# A nanobody against an alpha-galactosidase beta sandwich protein

The target is an alpha-galactosidase C-terminal beta sandwich domain-containing protein from a Bryobacterales bacterium.

Target sequence: MLIVAALLAALNSSASPCALAQWAMGRGEKPAVLDIAVMQVEERGAGPARLAWQDPDVEIWVRPLDDGETALMLVNRAKRPVSADVIWRELGLGEKRAILRVFDVLKRKNLGKVHGGFAHRLEAGSCALFRLEP

Starting nanobody: QVQLVESGGGLVQPGGSLRLSCAASGFTLTDADMYWVRQAPGKGPEWLSHMNADGSKIKYTDSVKGRFTISRDNAKNTLYLQMNSLKPDDTAVYYCVAFFLSEDETDYWGQGTQVTVSS

Modelled complex:
């Protein structure tokens, strides 16, 4: 048991984007390999995640964080790359064309102030995780 | 260079107490979000406590709430974790982590200090 678990961990030395994002959203099991950026999102959770929007290919989940921030998870359920359109108003994240600061948690990238929303390309079966600050 | 050096770990009996220290250099503690994280054998890392940069917000994970206390001494540039009512399940390597919410959000970890709770 221990030898098999250690071997599997070595073969999968990094958790998948979806495993990390789901756990940060308060869903699924904690991955064996984490970084602090993902832990920070998980520990700042202020309520359950909700499915804010979907179509046959894409799910968009939001979770309230402390200090009025929001965690945003994009899920590509398709077996091909897709582009997900993230629109603040449609996700209940803004009134009067809100401006949010967007951080790509998994890529450790500050995308700056984003007006109204953005489009994000997702590889087949992949996920993305963002932190949104008003 | 940013460095974090943990100390104060050791062997302690159940119900005992330890105080961990994390000496920081190359930055001022008030510039980073500071975490205590532990990793038990065969398990993934678990955040325990968080103090934000200006010290206005302190959080604890449920399993340590009421038993562990995070604090810092800005004059010594040192973060602390007071651990009381220790249990065998607290056996782990304990890490101090500095997380910077800058443009590319970076993190730095100490080497860790071993805490062993057993009779």
């Amino acid at each position: 048991m221990l030898i098999v678990a250690a071997l599997l961990a070595a073969l999968n030395s990094s958790a998948s984007p979806c495993a990390l994002a789901q756990w940060a959203m308060g869903r699924g099991e904690k991955p064996a390999v984490l970084d602090i950026a993902v832990m920070q999102v998980e520990e700042r959770g202020a309520g359950p995640a909700r499915l804010a929007w979907q179509d046959p290919d894409v799910e968009i989940w939001v979770r309230p964080l402390d200090d009025g921030e929001t965690a945003l998870m994009l899920v590509n359920r398709a077996k091909r790359p897709v582009s997900a359109d993230v629109i603040w108003r449609e996700l209940g994240l803004g009134e009067k064309r809100a401006i949010l600061r967007v951080f790509d948690v998994l890529k450790r990238k500050n995308l700056g102030k984003v007006h109204g929303g953005f489009a994000h390309r997702l590889e087949a079966g992949s996920c993305a995780l963002f932190r949104l600050e008003p | 260079q940013v460095q974090l050096v943990e100390s104060g770990g050791g062997l302690v009996q159940p119900g005992g107490s330890l105080r961990l220290s994390c000496a920081a250099s190359g930055f001022t503690l008030t510039d980073a979000d500071m975490y205590w994280v532990r990793q038990a054998p065969g398990k993934g890392p678990e955040w325990l406590s968080h103090m934000n940069a200006d010290g206005s917000k302190i959080k604890y994970t449920d399993s340590v709430k009421g038993r562990f206390t995070i604090s810092r001494d800005n004059a010594k540039n040192t973060l602390y974790l007071q651990m009381n009512s220790l249990k065998p399940d607290d056996t782990a390597v304990y890490y101090c982590v500095a997380f910077f919410l800058s443009e590319d959000e970076t993190d730095y970890w100490g080497q860790g200090t071993q805490v062993t709770v057993s009779s």

The site spans a target helix carrying Ile36, Ala37, Gln40 and Glu43, nearby Asp66 and Asp67, and strands bearing Phe103, Arg108, Asn110 and Arg131. Numbering is sequential along each chain. All structures are computed, and every statement about binding comes from scoring a predicted interface. Each design is compared with the parent sequence, the best one so far.

## The acidic patch and the helix

K59R+E103L underperforms the parent sequence by a wide margin in silico. The binder's Lys59 in CDR2 forms salt bridges with target Glu43 and Asp66, while its Glu103 in CDR3 makes a backbone hydrogen bond to target Asn110. Arginine keeps the charge and leucine keeps the backbone groups, but no reliable pose emerges to explain the loss.

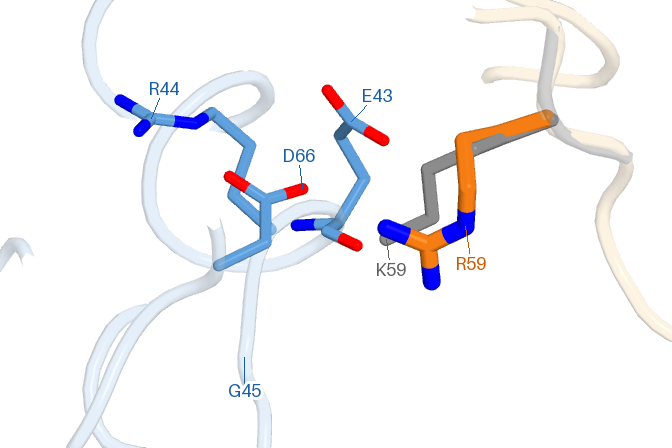
K59R laid onto the parent pose near target Glu43 and Asp66, with the old side chain gray, the new one orange and target residues blue. In every panel, a dashed line is a polar contact in that particular model; some don't hold up in repeat predictions, and the text doesn't count them.

With F99I, predicted affinity falls sharply. The binder's Phe99 in CDR3 lies against Ile36, Ala37 and Gln40 of the target helix. The variant cannot be placed with confidence, but a smaller, branched side chain probably covers this surface less well than a flat ring.

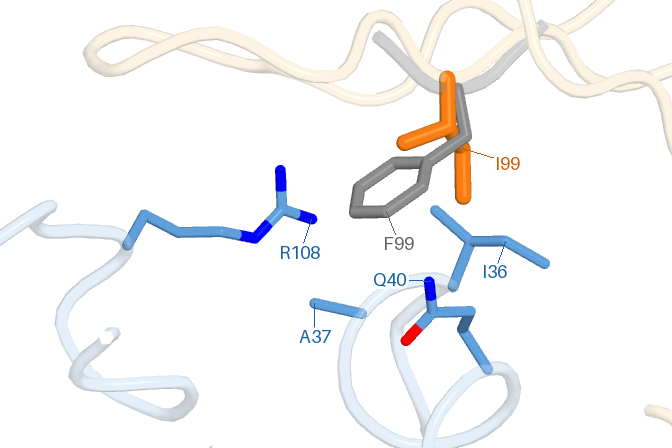
F99I laid onto the parent pose beside target Ile36, Ala37 and Gln40.

V97L+D104T+D107S is far inferior by the score. In the parent's CDR3, Val97 and Asp107 touch target Ile36, Asp107 pairs with target Arg108, and Asp104 only grazes the site. Serine cannot form that salt bridge, although an uncertain pose and three simultaneous changes leave the cause open.

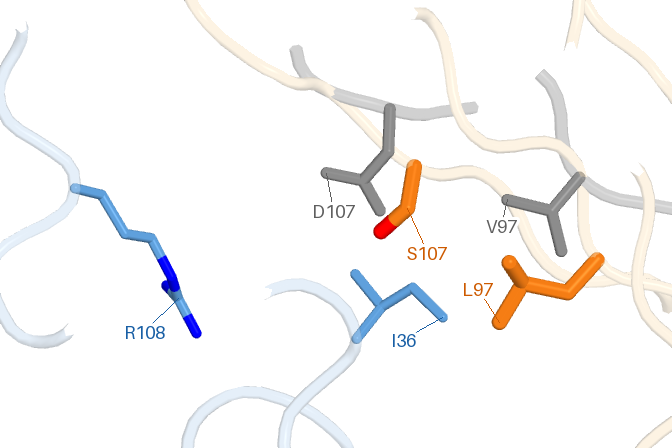
D107S and V97L near target Ile36 and Arg108.

K57Q is predicted to destabilize the complex severely. The binder's Lys57 in CDR2 forms a salt bridge with target Asp67, and the neutral glutamine variant has no dependable pose. This acidic patch seems to favor a positive partner.

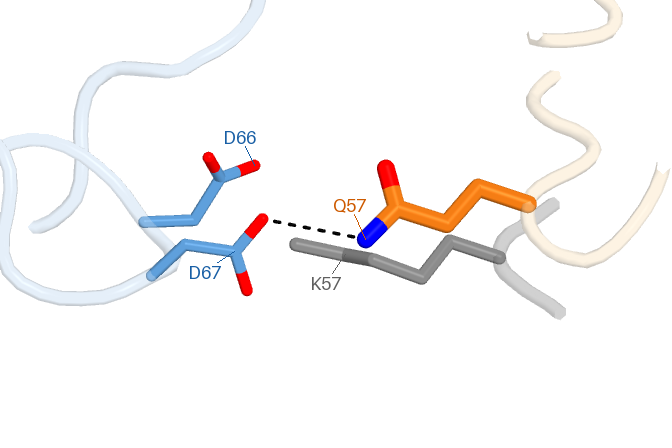
K57Q beside target Asp66 and Asp67.

H50W+F99T+E103I also underperforms heavily in silico. Bulky tryptophan replaces the CDR2 histidine that hydrogen-bonds to target Glu43, threonine removes the ring from the helix, and isoleucine replaces the glutamate beside target Asn110. The pose is unresolved, though losing Phe99 was already costly by itself.

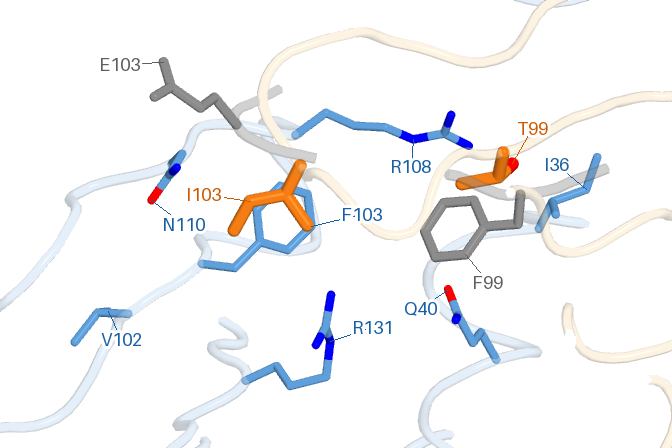
F99T and E103I near target Ile36, Gln40, Phe103 and Asn110.

## CDR3 between helix and strands

Predicted affinity rises with E105L. The binder's Glu105 forms a salt bridge with target Arg131; leucine gives this up and rests against target Phe103 and Arg108, keeping a backbone hydrogen bond to the latter. The pose shifts, bringing binder Tyr35 to target Met39 and Gln40 while framework hydrogen bonds to target Lys30 and Glu42 disappear. A well-fitted nonpolar contact appears to be worth more here than the ion pair. This design becomes the parent sequence.

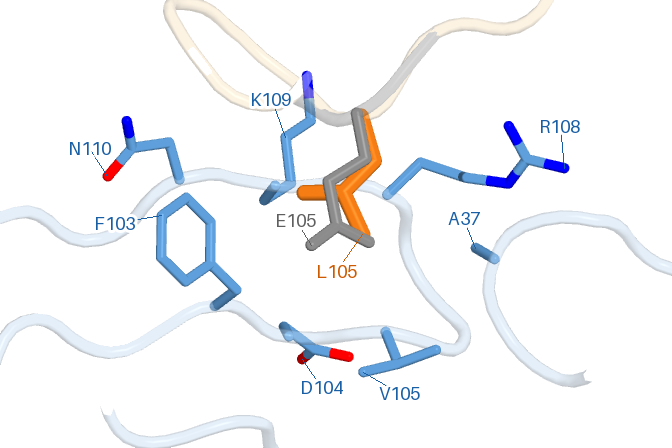
E105L near target Phe103 and Arg108, with the old binder laid onto the new pose.

F99L is inferior by the score. Leucine still touches target Ile36 and Gln40 but misses Ala37, and the binder's Asp33 and Tyr35 lose their hydrogen bonds to Gln40. Hydrophobicity alone seems insufficient without the ring's breadth.

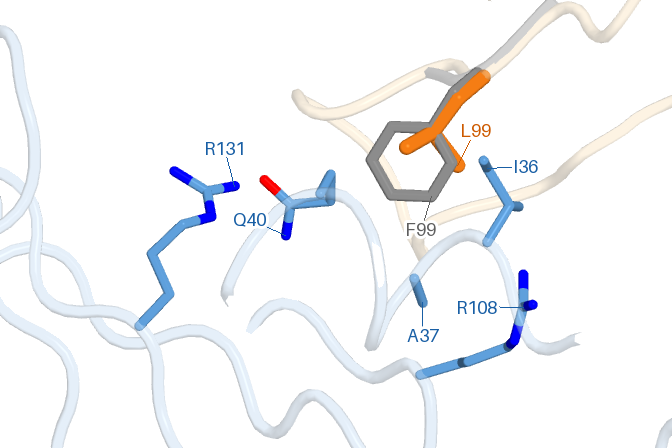
F99L against target Ile36, Ala37 and Gln40.

H50F+S102K+D107E outperforms the parent in silico and replaces it. Phe50 gives up histidine's hydrogen bond to target Glu43 and only brushes Gln40. Where serine had little contact, Lys102 leans on target Phe103 and makes a backbone hydrogen bond to Asn110. Glu107 keeps the salt bridge to target Arg108 and hydrogen-bonds to the Ile36 backbone, but approaches the like charge of target Asp35. No single substitution can be credited.

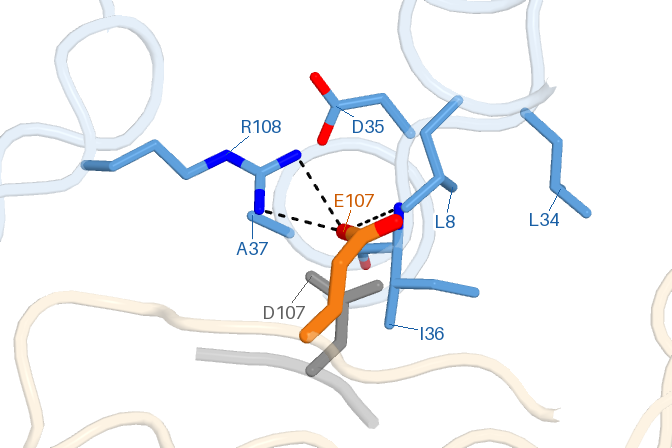
D107E among target Asp35, Ile36 and Arg108.

## CDR1 and the helix face

Y35H+F99Y+K102S is predicted to destabilize the complex greatly. It shortens the CDR1 tyrosine that contacts target Ile36, Met39 and Gln40, adds a hydroxyl to the ring at binder position 99, and removes the lysine lying on target Phe103. Without a trustworthy pose, these effects cannot be separated.

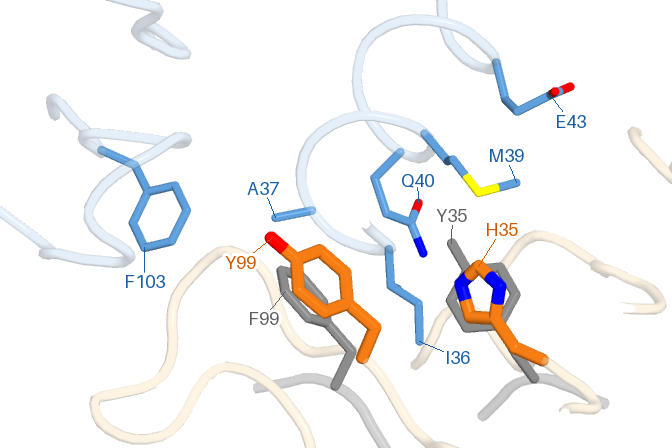
F99Y and Y35H near target Ile36, Ala37, Met39 and Gln40.

For F99Y+E107D, predicted affinity falls steeply. Tyr99 touches the same helix residues as phenylalanine, while the shorter Asp107 keeps its salt bridge to target Arg108 but leaves Ile36. Elsewhere in CDR3, Leu101 loses target Phe103, and Asp104 loses target Lys109 and Asn110, suggesting a less well seated loop.

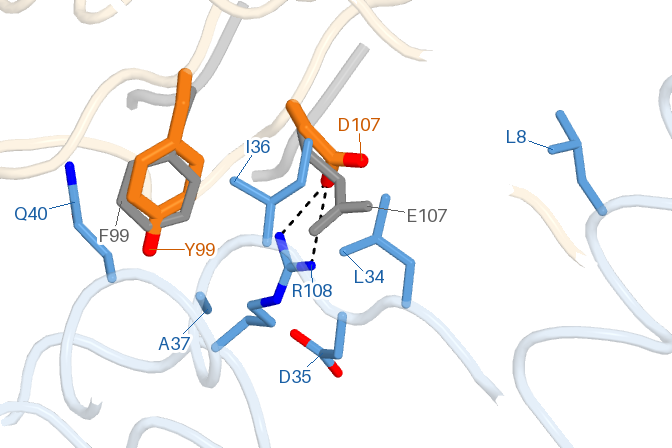
F99Y and E107D near target Ile36, Gln40 and Arg108.

Y35H+E107D is superior by the score and becomes the parent sequence. His35 lies against target Ile36 and Gln40, without tyrosine's hydrogen bond or its contact with Met39. Asp107 holds target Arg108 and no longer sits close to Asp35, which may ease repulsion. Binder Trp47 and Lys57 gain contacts with target Leu34 and Asp66, respectively. Each substitution also appeared in one of the two preceding designs, which points to their shared Tyr99 as the likely liability.

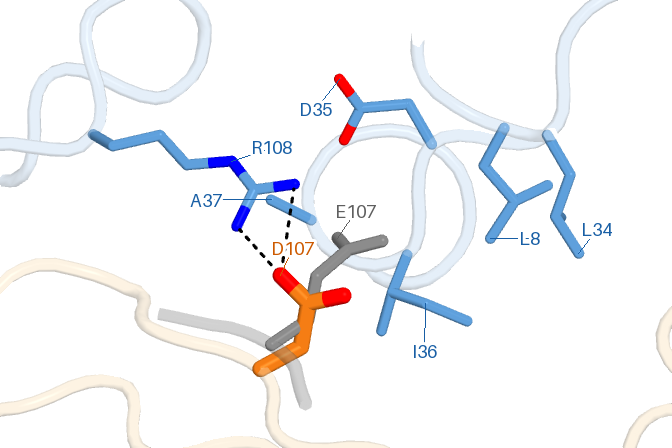
E107D near target Asp35, Ile36 and Arg108.

## The strand surface around target Phe103

L101F underperforms in silico. The binder's Leu101 sits against target Phe103 and Arg131, whereas the larger phenylalanine scarcely reaches either. Binder Lys102 also loses its contact with Phe103, so the rigid ring may unsettle the loop.

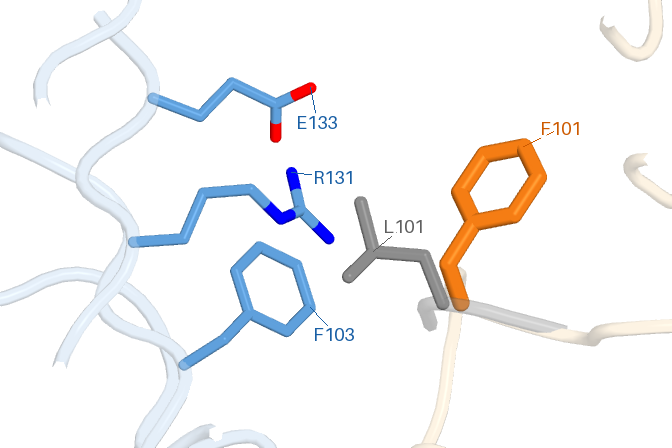
L101F beside target Phe103 and Arg131.

N52S+F99W+L105D is markedly inferior by the score. Binder position 52 makes no lasting contact with either side chain, and Trp99 extends from the helix to target Phe103. Asp105 gains a salt bridge to target Arg131 but gives up leucine's contacts with target Val105, Arg108 and Lys109. The pose shifts, and binder Leu101 loses its hold. Either the larger ring or the restored charge could be responsible.

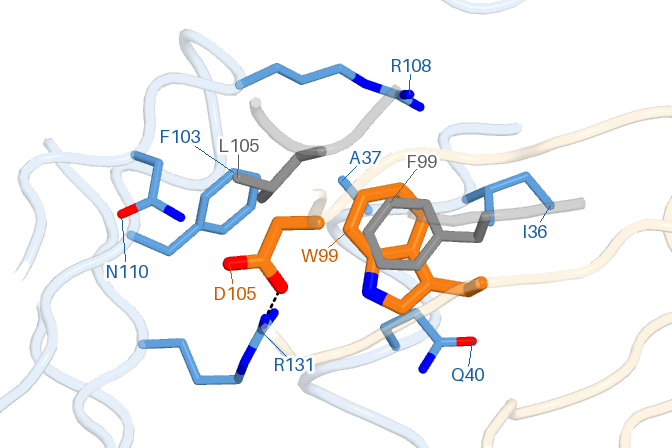
L105D and F99W near target Ile36, Phe103, Arg108 and Arg131.

K102P+L105I brings a large fall in predicted affinity. Pro102 keeps the backbone hydrogen bond to target Asn110 but leaves Phe103. Ile105 touches target Phe103 and Arg108, yet loses Val105, Lys109 and the backbone hydrogen bond to Arg108. Both residues restrict the backbone, which may hinder the loop's fit.

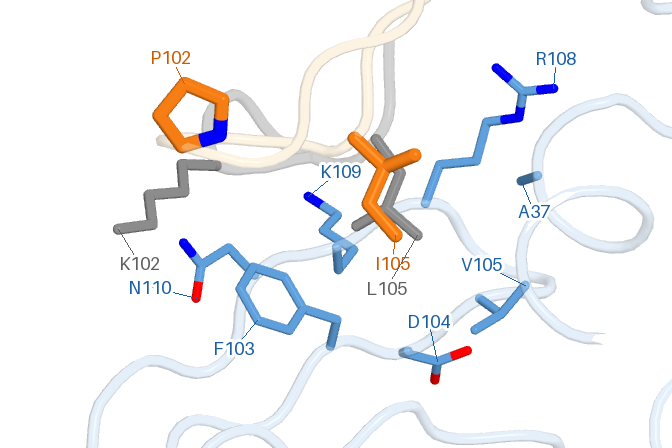
L105I and K102P near target Phe103, Arg108 and Asn110.

H35L+L105W is predicted to destabilize the complex substantially. Leu35 keeps target Ile36 but loses Gln40. Trp105 reaches target Ala37 and Arg131 while abandoning Val105, Lys109 and the backbone hydrogen bond to Arg108. Extra hydrophobic bulk apparently does not make up for these losses, though neither substitution is tested alone.

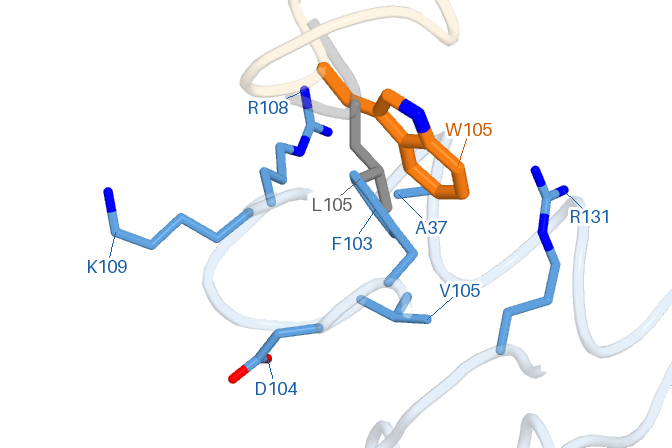
L105W among target Ala37, Phe103, Arg108 and Arg131.

## What the target favors

The best design carries Y35H+H50F+S102K+E105L, with position 107 back to aspartate. It is far superior to the start by the score, and its interface is predicted with confidence.

Final sequence: QVQLVESGGGLVQPGGSLRLSCAASGFTLTDADMHWVRQAPGKGPEWLSFMNADGSKIKYTDSVKGRFTISRDNAKNTLYLQMNSLKPDDTAVYYCVAFFLKEDLTDYWGQGTQVTVSS

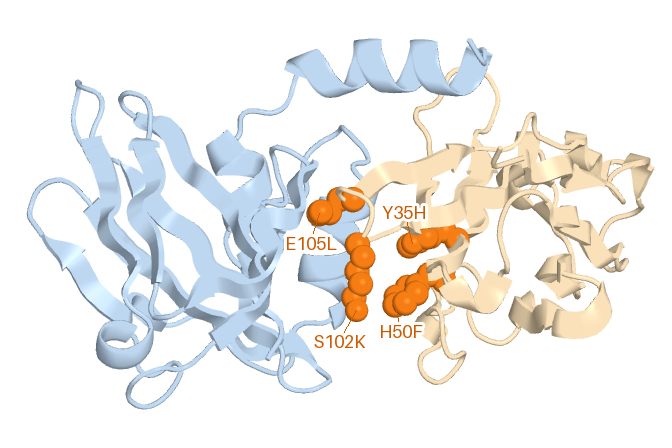
The final complex, with the target pale blue, the binder pale orange and side chains that differ from the start as orange spheres.

On the helix, the predictions favor phenylalanine at binder position 99, covering target Ile36, Ala37 and Gln40, with histidine at binder position 35 alongside. On the strands, they favor leucines at binder positions 101 and 105 around target Phe103. The binder's Lys102 shares that surface, and backbone hydrogen bonds tie CDR3 to target Arg108 and Asn110. The preferred design also keeps Asp107 paired with target Arg108, and Lys57 and Lys59 beside target Asp66 and Glu43.

The predictions argue most directly against isoleucine or leucine at binder position 99, phenylalanine at 101, glutamate at 105 and neutral glutamine at 57. Combined substitutions also cast doubt on tyrosine, tryptophan or threonine at 99, proline at 102, and aspartate, isoleucine or tryptophan at 105. In these models, nonpolar side chains help when their shape fits the surface, and greater size is no substitute for that fit.